Scientist: The target is the SseB protein C-terminal domain-containing protein from Pseudomonadaceae: MSSTIHSTHYADSPDLALAALRHPTLEQALSSACAQLAVREAYLAALRDPAIGPQPRLLLAISGADVRGQRRLAALVAELLPDEVELDLIELADDNLSRAVRERCQAFYCA

The starting nanobody, numbered sequentially, is: QVQLQESGGGLVQPGGSLRLSCAASGTIFSLFSMGWYRQAPGKERELVASISFTGKTRYAESVEGRFTISRDNVKNTLYLQMNSLKPEDTAMYYCRDFYGESWGQGTQVTVSS

Modelled complex:
């Protein structure tokens, strides 16, 4: 990946594609955990980024939870998803991917 | 942000083994999806193995069954165990935190008789 120091690896890539993902059953299960773990907002998304690799990535994007909460969410995702499906966790921050998630996806959980 | 440093490369005969290490410092290592990439001279950098925050692993077809990615959250270290090495595995190997800005500087693997 080649970028300036002011760009994230997600900024201005012509092949970057981010789409909202809706999964009502998973969202419902995760929403209960989000409330207990002090999550403020949570989103599901799909990301294709050639700079990471050829495969699309499924994302759980959250804000608010501490390390313990994030690890518990990871354990729940691992139990709920088939072995062949992987989901990445990202912490929402002030960066281009987080802005794109908030702009293009709808939170399935808001505190 | 994590800071990443690769090590463990070297010269090995075909059929040999190497274990690459990627030491991380900074934030919480176990929560990031990470991968190993390689780049041979004149070729594009390619993802050879990845591990998600839930621990699921994936491999490029060319290394499936021969390479194993793993993570030690106590030592904050990502590993790539490379077995049954072939001359076509010769490359500079890099580790990466997918959603941060962190790349390592690389470690050279040379497989030659």
């Amino acid at each position: 990946m080649s970028s300036t120091i002011h760009s994230t690896h997600y900024a201005d890539s012509p092949d970057l594609a981010l789409a909202a993902l809706r999964h009502p059953t998973l969202e419902q299960a995760l929403s209960s955990a989000c409330a207990q773990l002090a999550v403020r907002e949570a989103y599901l998304a799909a990301l294709r980024d050639p700079a990471i690799g050829p495969q699309p990535r499924l994302l759980l994007a959250i804000s608010g939870a501490d390390v313990r909460g994030q690890r518990r969410l990871a354990a729940l995702v691992a139990e709920l998803l088939p072995d062949e499906v992987e989901l990445d966790l990202i912490e929402l921050a002030d960066d281009n991917l987080s802005r794109a998630v908030r702009e293009r996806c709808q939170a399935f959980y808001c505190a | 942000q994590v800071q990443l440093q690769e090590s463990g490369g070297g010269l090995v005969q075909p059929g040999g083994s190497l274990r690459l290490s990627c030491a991380a410092s900074g934030t919480i290592f176990s929560l990031f999806s990470m991968g190993w990439y390689r780049q041979a001279p004149g070729k594009e950098r390619e993802l050879v193995a990845s591990i998600s925050f839930t621990g699921k692993t994936r491999y490029a077809e060319s290394v499936e069954g021969r390479f194993t990615i793993s993570r030690d959250n106590v030592k904050n270290t990502l590993y790539l165990q490379m077995n049954s090495l072939k001359p076509e595995d010769t490359a500079m190997y890099y580790c990466r935190d997918f959603y941060g800005e962190s790349w390592g500087q690389g470690t050279q693997v040379t497989v030659s008789s």

Colleague: All structures and binding effects here are a model's predictions, not measurements.

Scientist: Any binding penalty from changing the nanobody's CDR2, S to Y at position 50 and F to Q at 53?

Colleague: Yes, a large predicted penalty, with no reliable pose. S50 only grazes target R57, but F53 lies against target A74, L87, D88 and L89. Polar glutamine probably suits that mostly greasy patch poorly, though tyrosine's bulk may also matter.

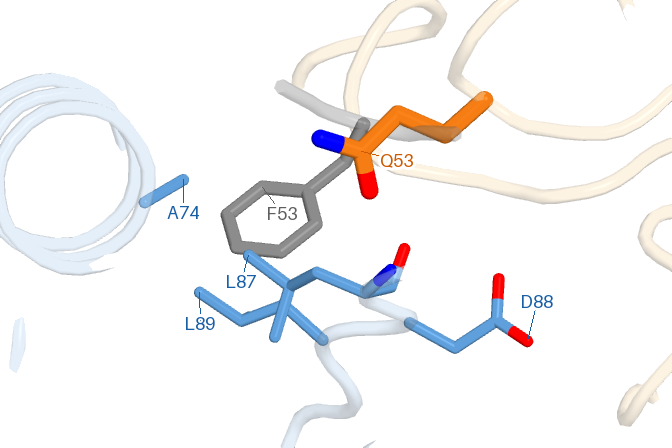
F to Q at 53 near target A74, L87, D88 and L89, with old side chains gray, new ones orange and target residues blue. Throughout, dashed lines are the polar contacts of just the one model drawn; the text counts only contacts that most of the models share.

Scientist: Are S to F at 50 and R to H at 58 tolerated?

Colleague: No, predicted affinity falls and the placement is uncertain. Histidine is unlikely to keep R58's salt bridge to target E86, and phenylalanine may crowd position 50.

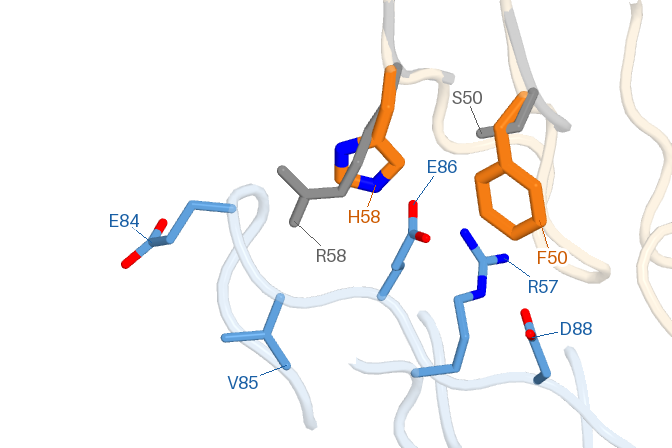
S to F at 50 and R to H at 58, overlaid on the earlier pose, near target R57 and E86.

Scientist: Is binding impaired by L to M at 31, S to K at 50, T to S at 54 and F to L at 98?

Colleague: Yes, severely in the prediction, with no dependable pose. Lysine may be repelled by target R57, and serine lacks the methyl T54 can offer target A74, V77 and A78. No single swap can be blamed.

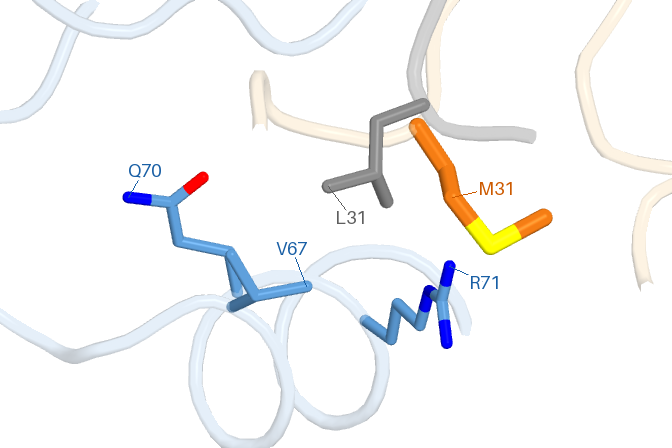
L to M at 31 near target V67, Q70 and R71.

Scientist: Any penalty from S to G at 52 and F to M at 98?

Colleague: None; it's a predicted bonus, making this the current lead. M98 keeps phenylalanine's contacts with target I52 and R57, while G52 gives up faint ones. Binder L47 gains target P54, and binder E101 hydrogen-bonds to target N96. A smaller residue and a more flexible one may let the loops settle.

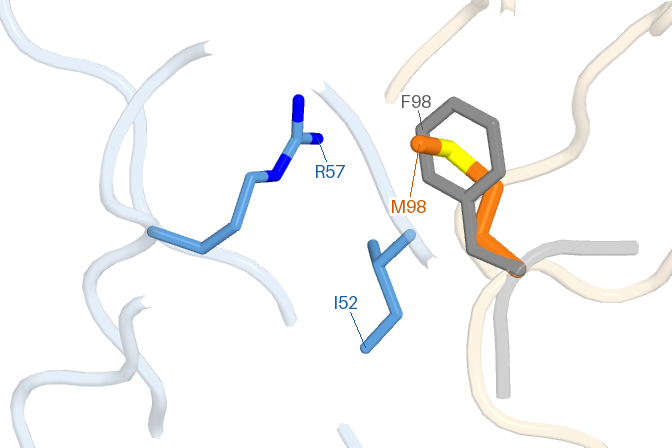
F to M at 98 beside target I52 and R57.

Scientist: Does affinity survive S to Q at 30 and K to P at 56?

Colleague: No, it's predicted to drop. Position 30 only brushes target R71 either way. Proline loses K56's hydrogen bond to the backbone of target D83 and most contact with E86, so it seems the likelier cause.

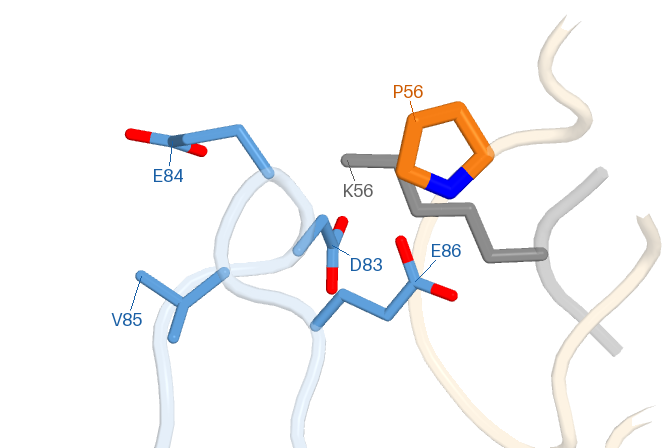
K to P at 56 beside target D83 through E86.

Scientist: Is binding impaired by F to Y at 53 and M to R at 98?

Colleague: Yes, modelled binding falls sharply, with no convincing pose. Tyrosine may push a hydroxyl into F53's nonpolar patch, while arginine could face repulsion from target R57.

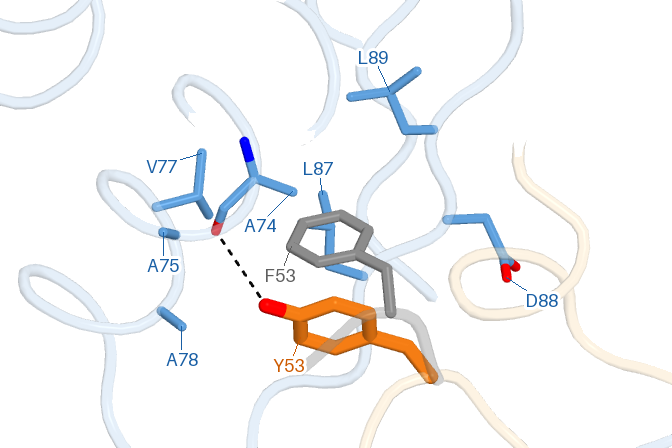
F to Y at 53 near target A74, V77, L87 and L89.

Scientist: Any cost from F to V at 32 and M back to F at 98?

Colleague: Yes, a predicted penalty. V32 reaches target D88 and F98 keeps methionine's partners, but the nanobody shifts. New CDR1 hydrogen bonds apparently don't offset framework Y37 losing its packing and hydrogen bond with target I52.

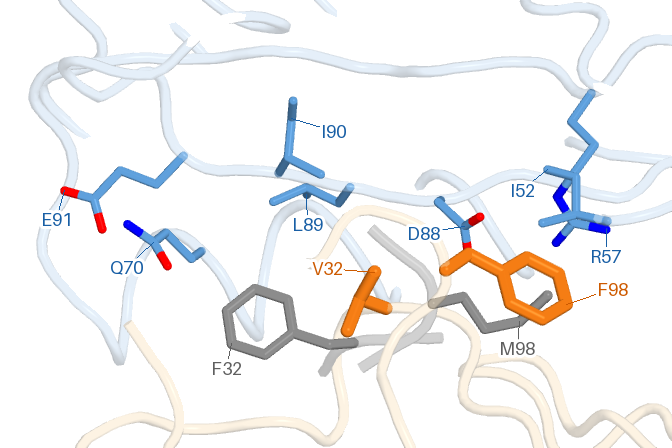
F to V at 32 and M to F at 98 near target I52, R57 and D88.

Scientist: Are F to Y at 53 and Y to E at 99 tolerated?

Colleague: No, predicted affinity plunges and no pose is trustworthy. In CDR3, Y99 covers target L47, I52, L59, I90 and L97 and hydrogen-bonds to R57 and D88. Glutamate would put charge among hydrophobic residues and beside an acid, though Y53 is also suspect.

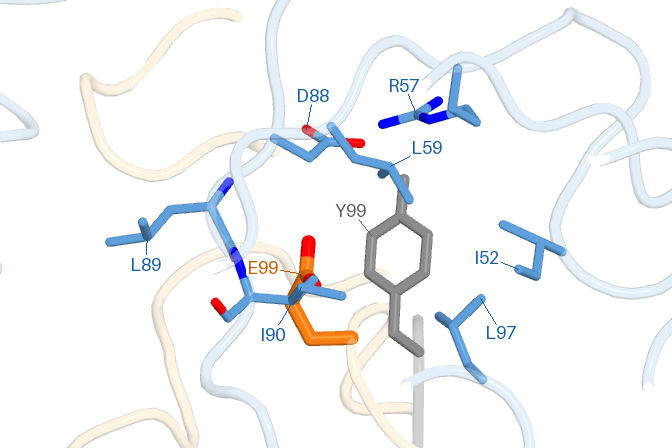
Y to E at 99, overlaid on the earlier pose, near target I52, L59, D88 and I90.

Scientist: Is binding impaired by L to F at 31, F to V at 32, M to F at 98 and E to T at 101?

Colleague: Yes, it's predicted to weaken. F31 trades target V67 for A74 and a backbone bond with L89, while T101 loses the bonds to target N96. As before with V32 and F98, the pose shifts, here separating binder F53 from target L89.

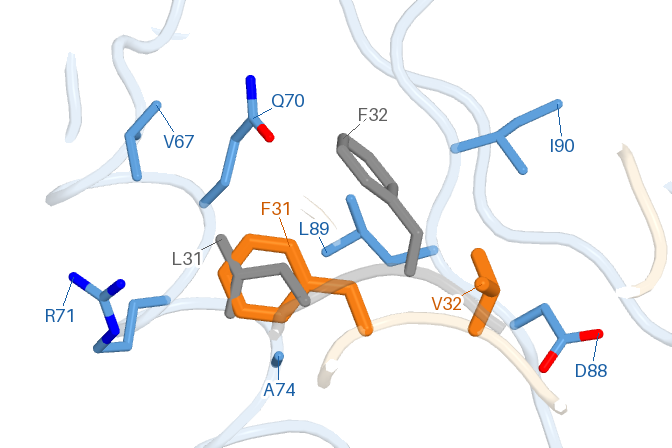
L to F at 31 and F to V at 32 near target Q70, R71, A74 and D88.

Scientist: Any penalty from I to V at 28, L to T at 31, R to L at 58 and E to P at 101?

Colleague: None; predicted binding improves, and this becomes the current lead. V28 still touches target V67, and T31 hydrogen-bonds to target Q70. P101 gives up the bonds to target N96 but removes an acid near D95. Binder F53 gains target L60, L73 and a backbone bond with L87. Credit can't be divided, but R58's salt bridge appears dispensable.

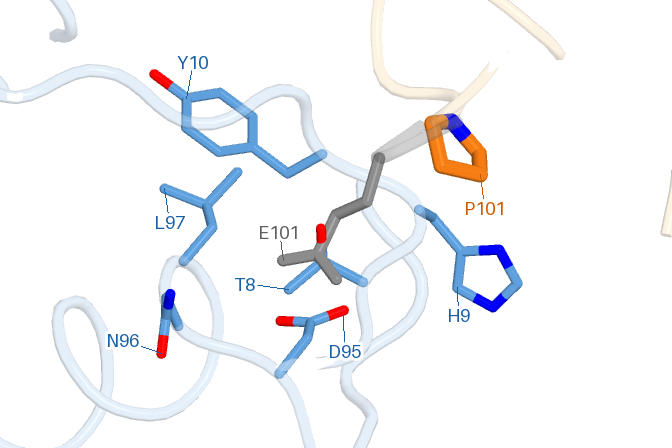
E to P at 101 near target H9, D95 and N96.

Scientist: Is affinity retained with S to R at 33, S to N at 50, L to Y at 58 and R to V at 96?

Colleague: No, the model expects a loss. R33 forms salt bridges with target E86 and D88 but approaches positive R57. N50 and Y58 reach target I52, while V96 has no stable partner. The nanobody shifts, and CDR1 loses hydrogen bonds to target Q70 and R71, perhaps outweighing the gains.

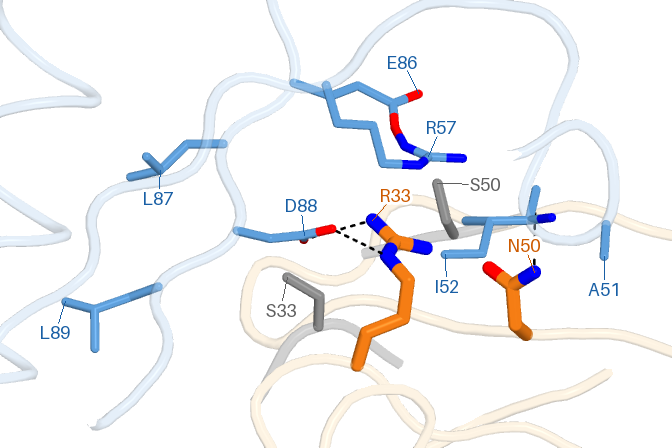
S to R at 33 and S to N at 50 near target I52, R57, E86 and D88.

Scientist: Is binding impaired by F to Y at 32, G to S at 52, Y to E at 99 and G to Q at 100?

Colleague: Yes, heavily in the prediction, leaving the pose unresolved. The other three positions have only faint contacts, so replacing Y99's ring with an acid is the main suspect, though losing glycines could strain the loops.

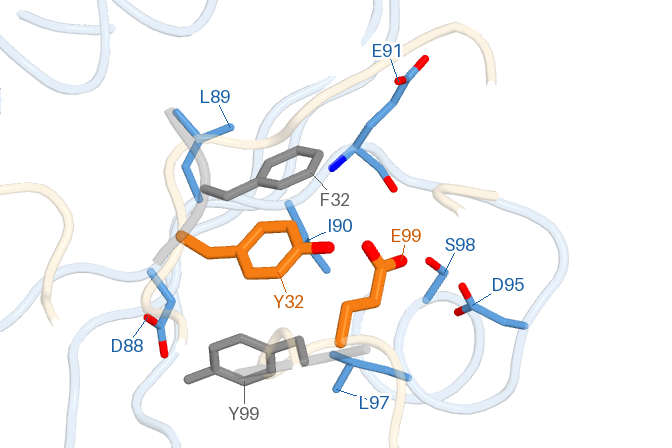
Y to E at 99 and F to Y at 32 near target D88, I90, E91 and L97.

Scientist: Any penalty from F to H at 53 and Y to H at 99?

Colleague: Yes, a large predicted one, without a credible pose. Histidine is smaller and more polar, so it probably fills neither hydrophobic patch well.

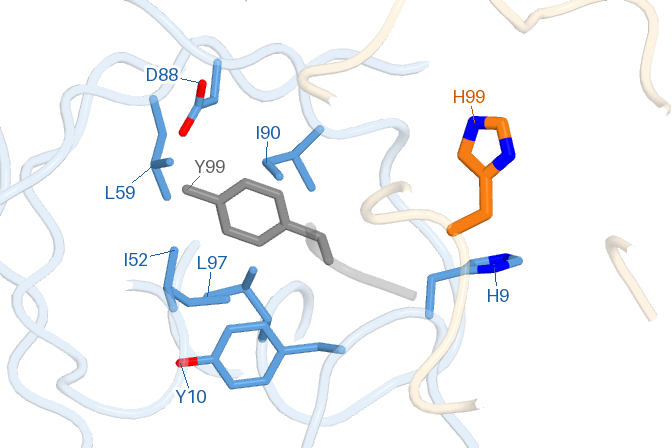
Y to H at 99, overlaid on the earlier pose, near target I52, L59, I90 and L97.

Scientist: Are S to E at 30 and F to Y at 32 tolerated?

Colleague: Yes, and predicted affinity even improves, so this is now the current lead. E30 turns serine's hydrogen bond with target R71 into a salt bridge with added packing. That plausibly explains the gain, since either ring at 32 only skims target E91.

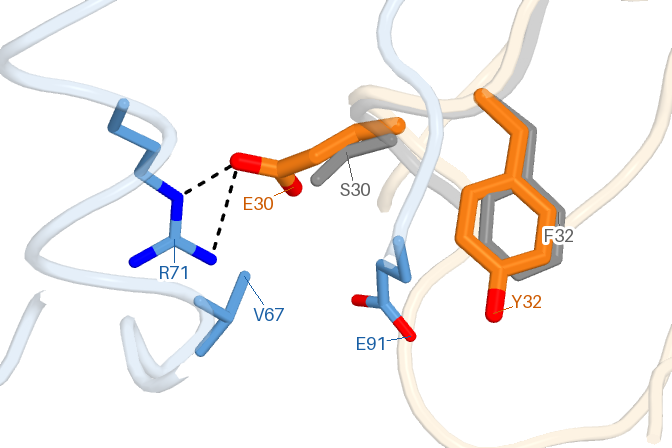
S to E at 30 and F to Y at 32 near target R71 and E91.

Scientist: Is binding impaired by E back to S at 30 and G to F at 55?

Colleague: Yes, predicted binding drops steeply. The salt bridge to target R71 reverts to a hydrogen bond, and F55 loses glycine's backbone bond to target E86. Binder F53 also leaves target L60, Q70 and L73, suggesting the new ring distorts CDR2.

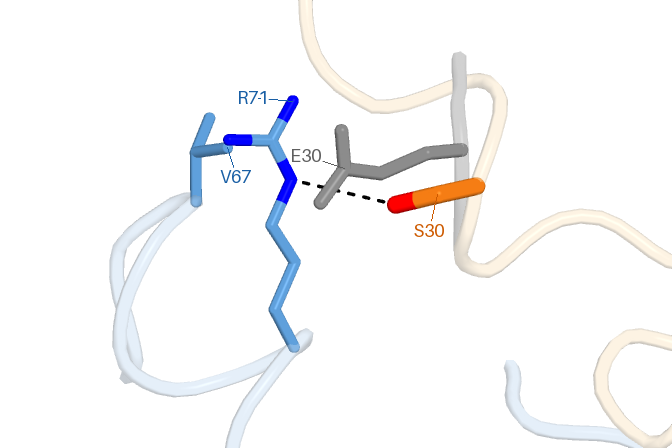
E to S at 30 near target V67 and R71.

Scientist: Any penalty from Y to F at 32 and Y to R at 99?

Colleague: Yes, a large predicted penalty, with no settled pose. Earlier leads accommodate F32, which points to R99. Arginine might pair with target D88, but probably can't replace the ring's hydrophobic packing.

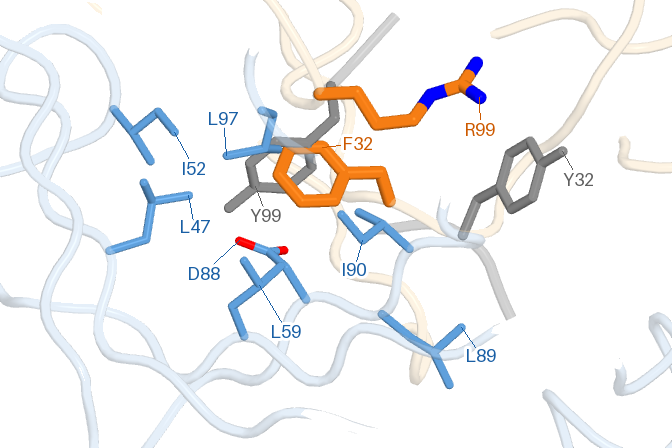
Y to R at 99 and Y to F at 32 near target I52, L59, D88 and I90.

Scientist: Which design comes out best?

Colleague: The lead from step 14, which has a confidently modelled interface and is predicted to bind far better than the start: QVQLQESGGGLVQPGGSLRLSCAASGTVFETYSMGWYRQAPGKERELVASIGFTGKTLYAESVEGRFTISRDNVKNTLYLQMNSLKPEDTAMYYCRDMYGPSWGQGTQVTVSS

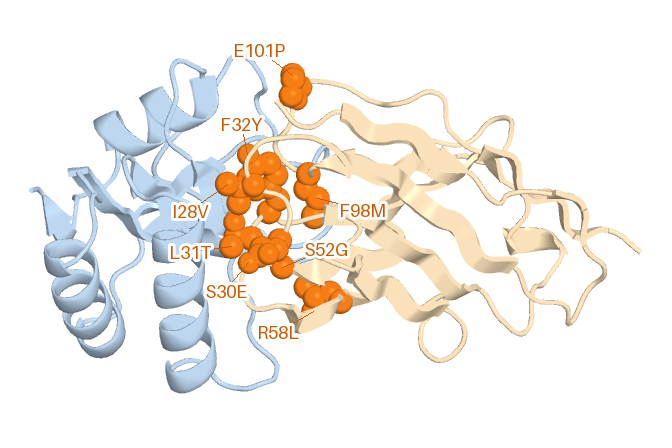
The final complex, with the target pale blue, the binder pale orange and changed side chains as orange spheres.

Scientist: What does this target want from a binder?

Colleague: The predictions favor two aromatic anchors: F53 against target L60, L73, A74, L87 and L89, and Y99 against target I52, L59, I90 and L97, hydrogen-bonded to D88.

Around them, they favor an acid at 30 for target R71, and small hydroxyl side chains at 31, 33 and 50 for target Q70, D88 and R57. Binder G52, T54, G55 and K56 surround target E86 with hydrogen bonds, while Y37 holds target I52 and flexible M98 rests against R57.

They disfavor more polar or charged replacements for the anchors, bulk at 50 or 55, proline at 56, and new contacts that displace existing ones. Every swap comes with others, so these individual preferences remain inferences.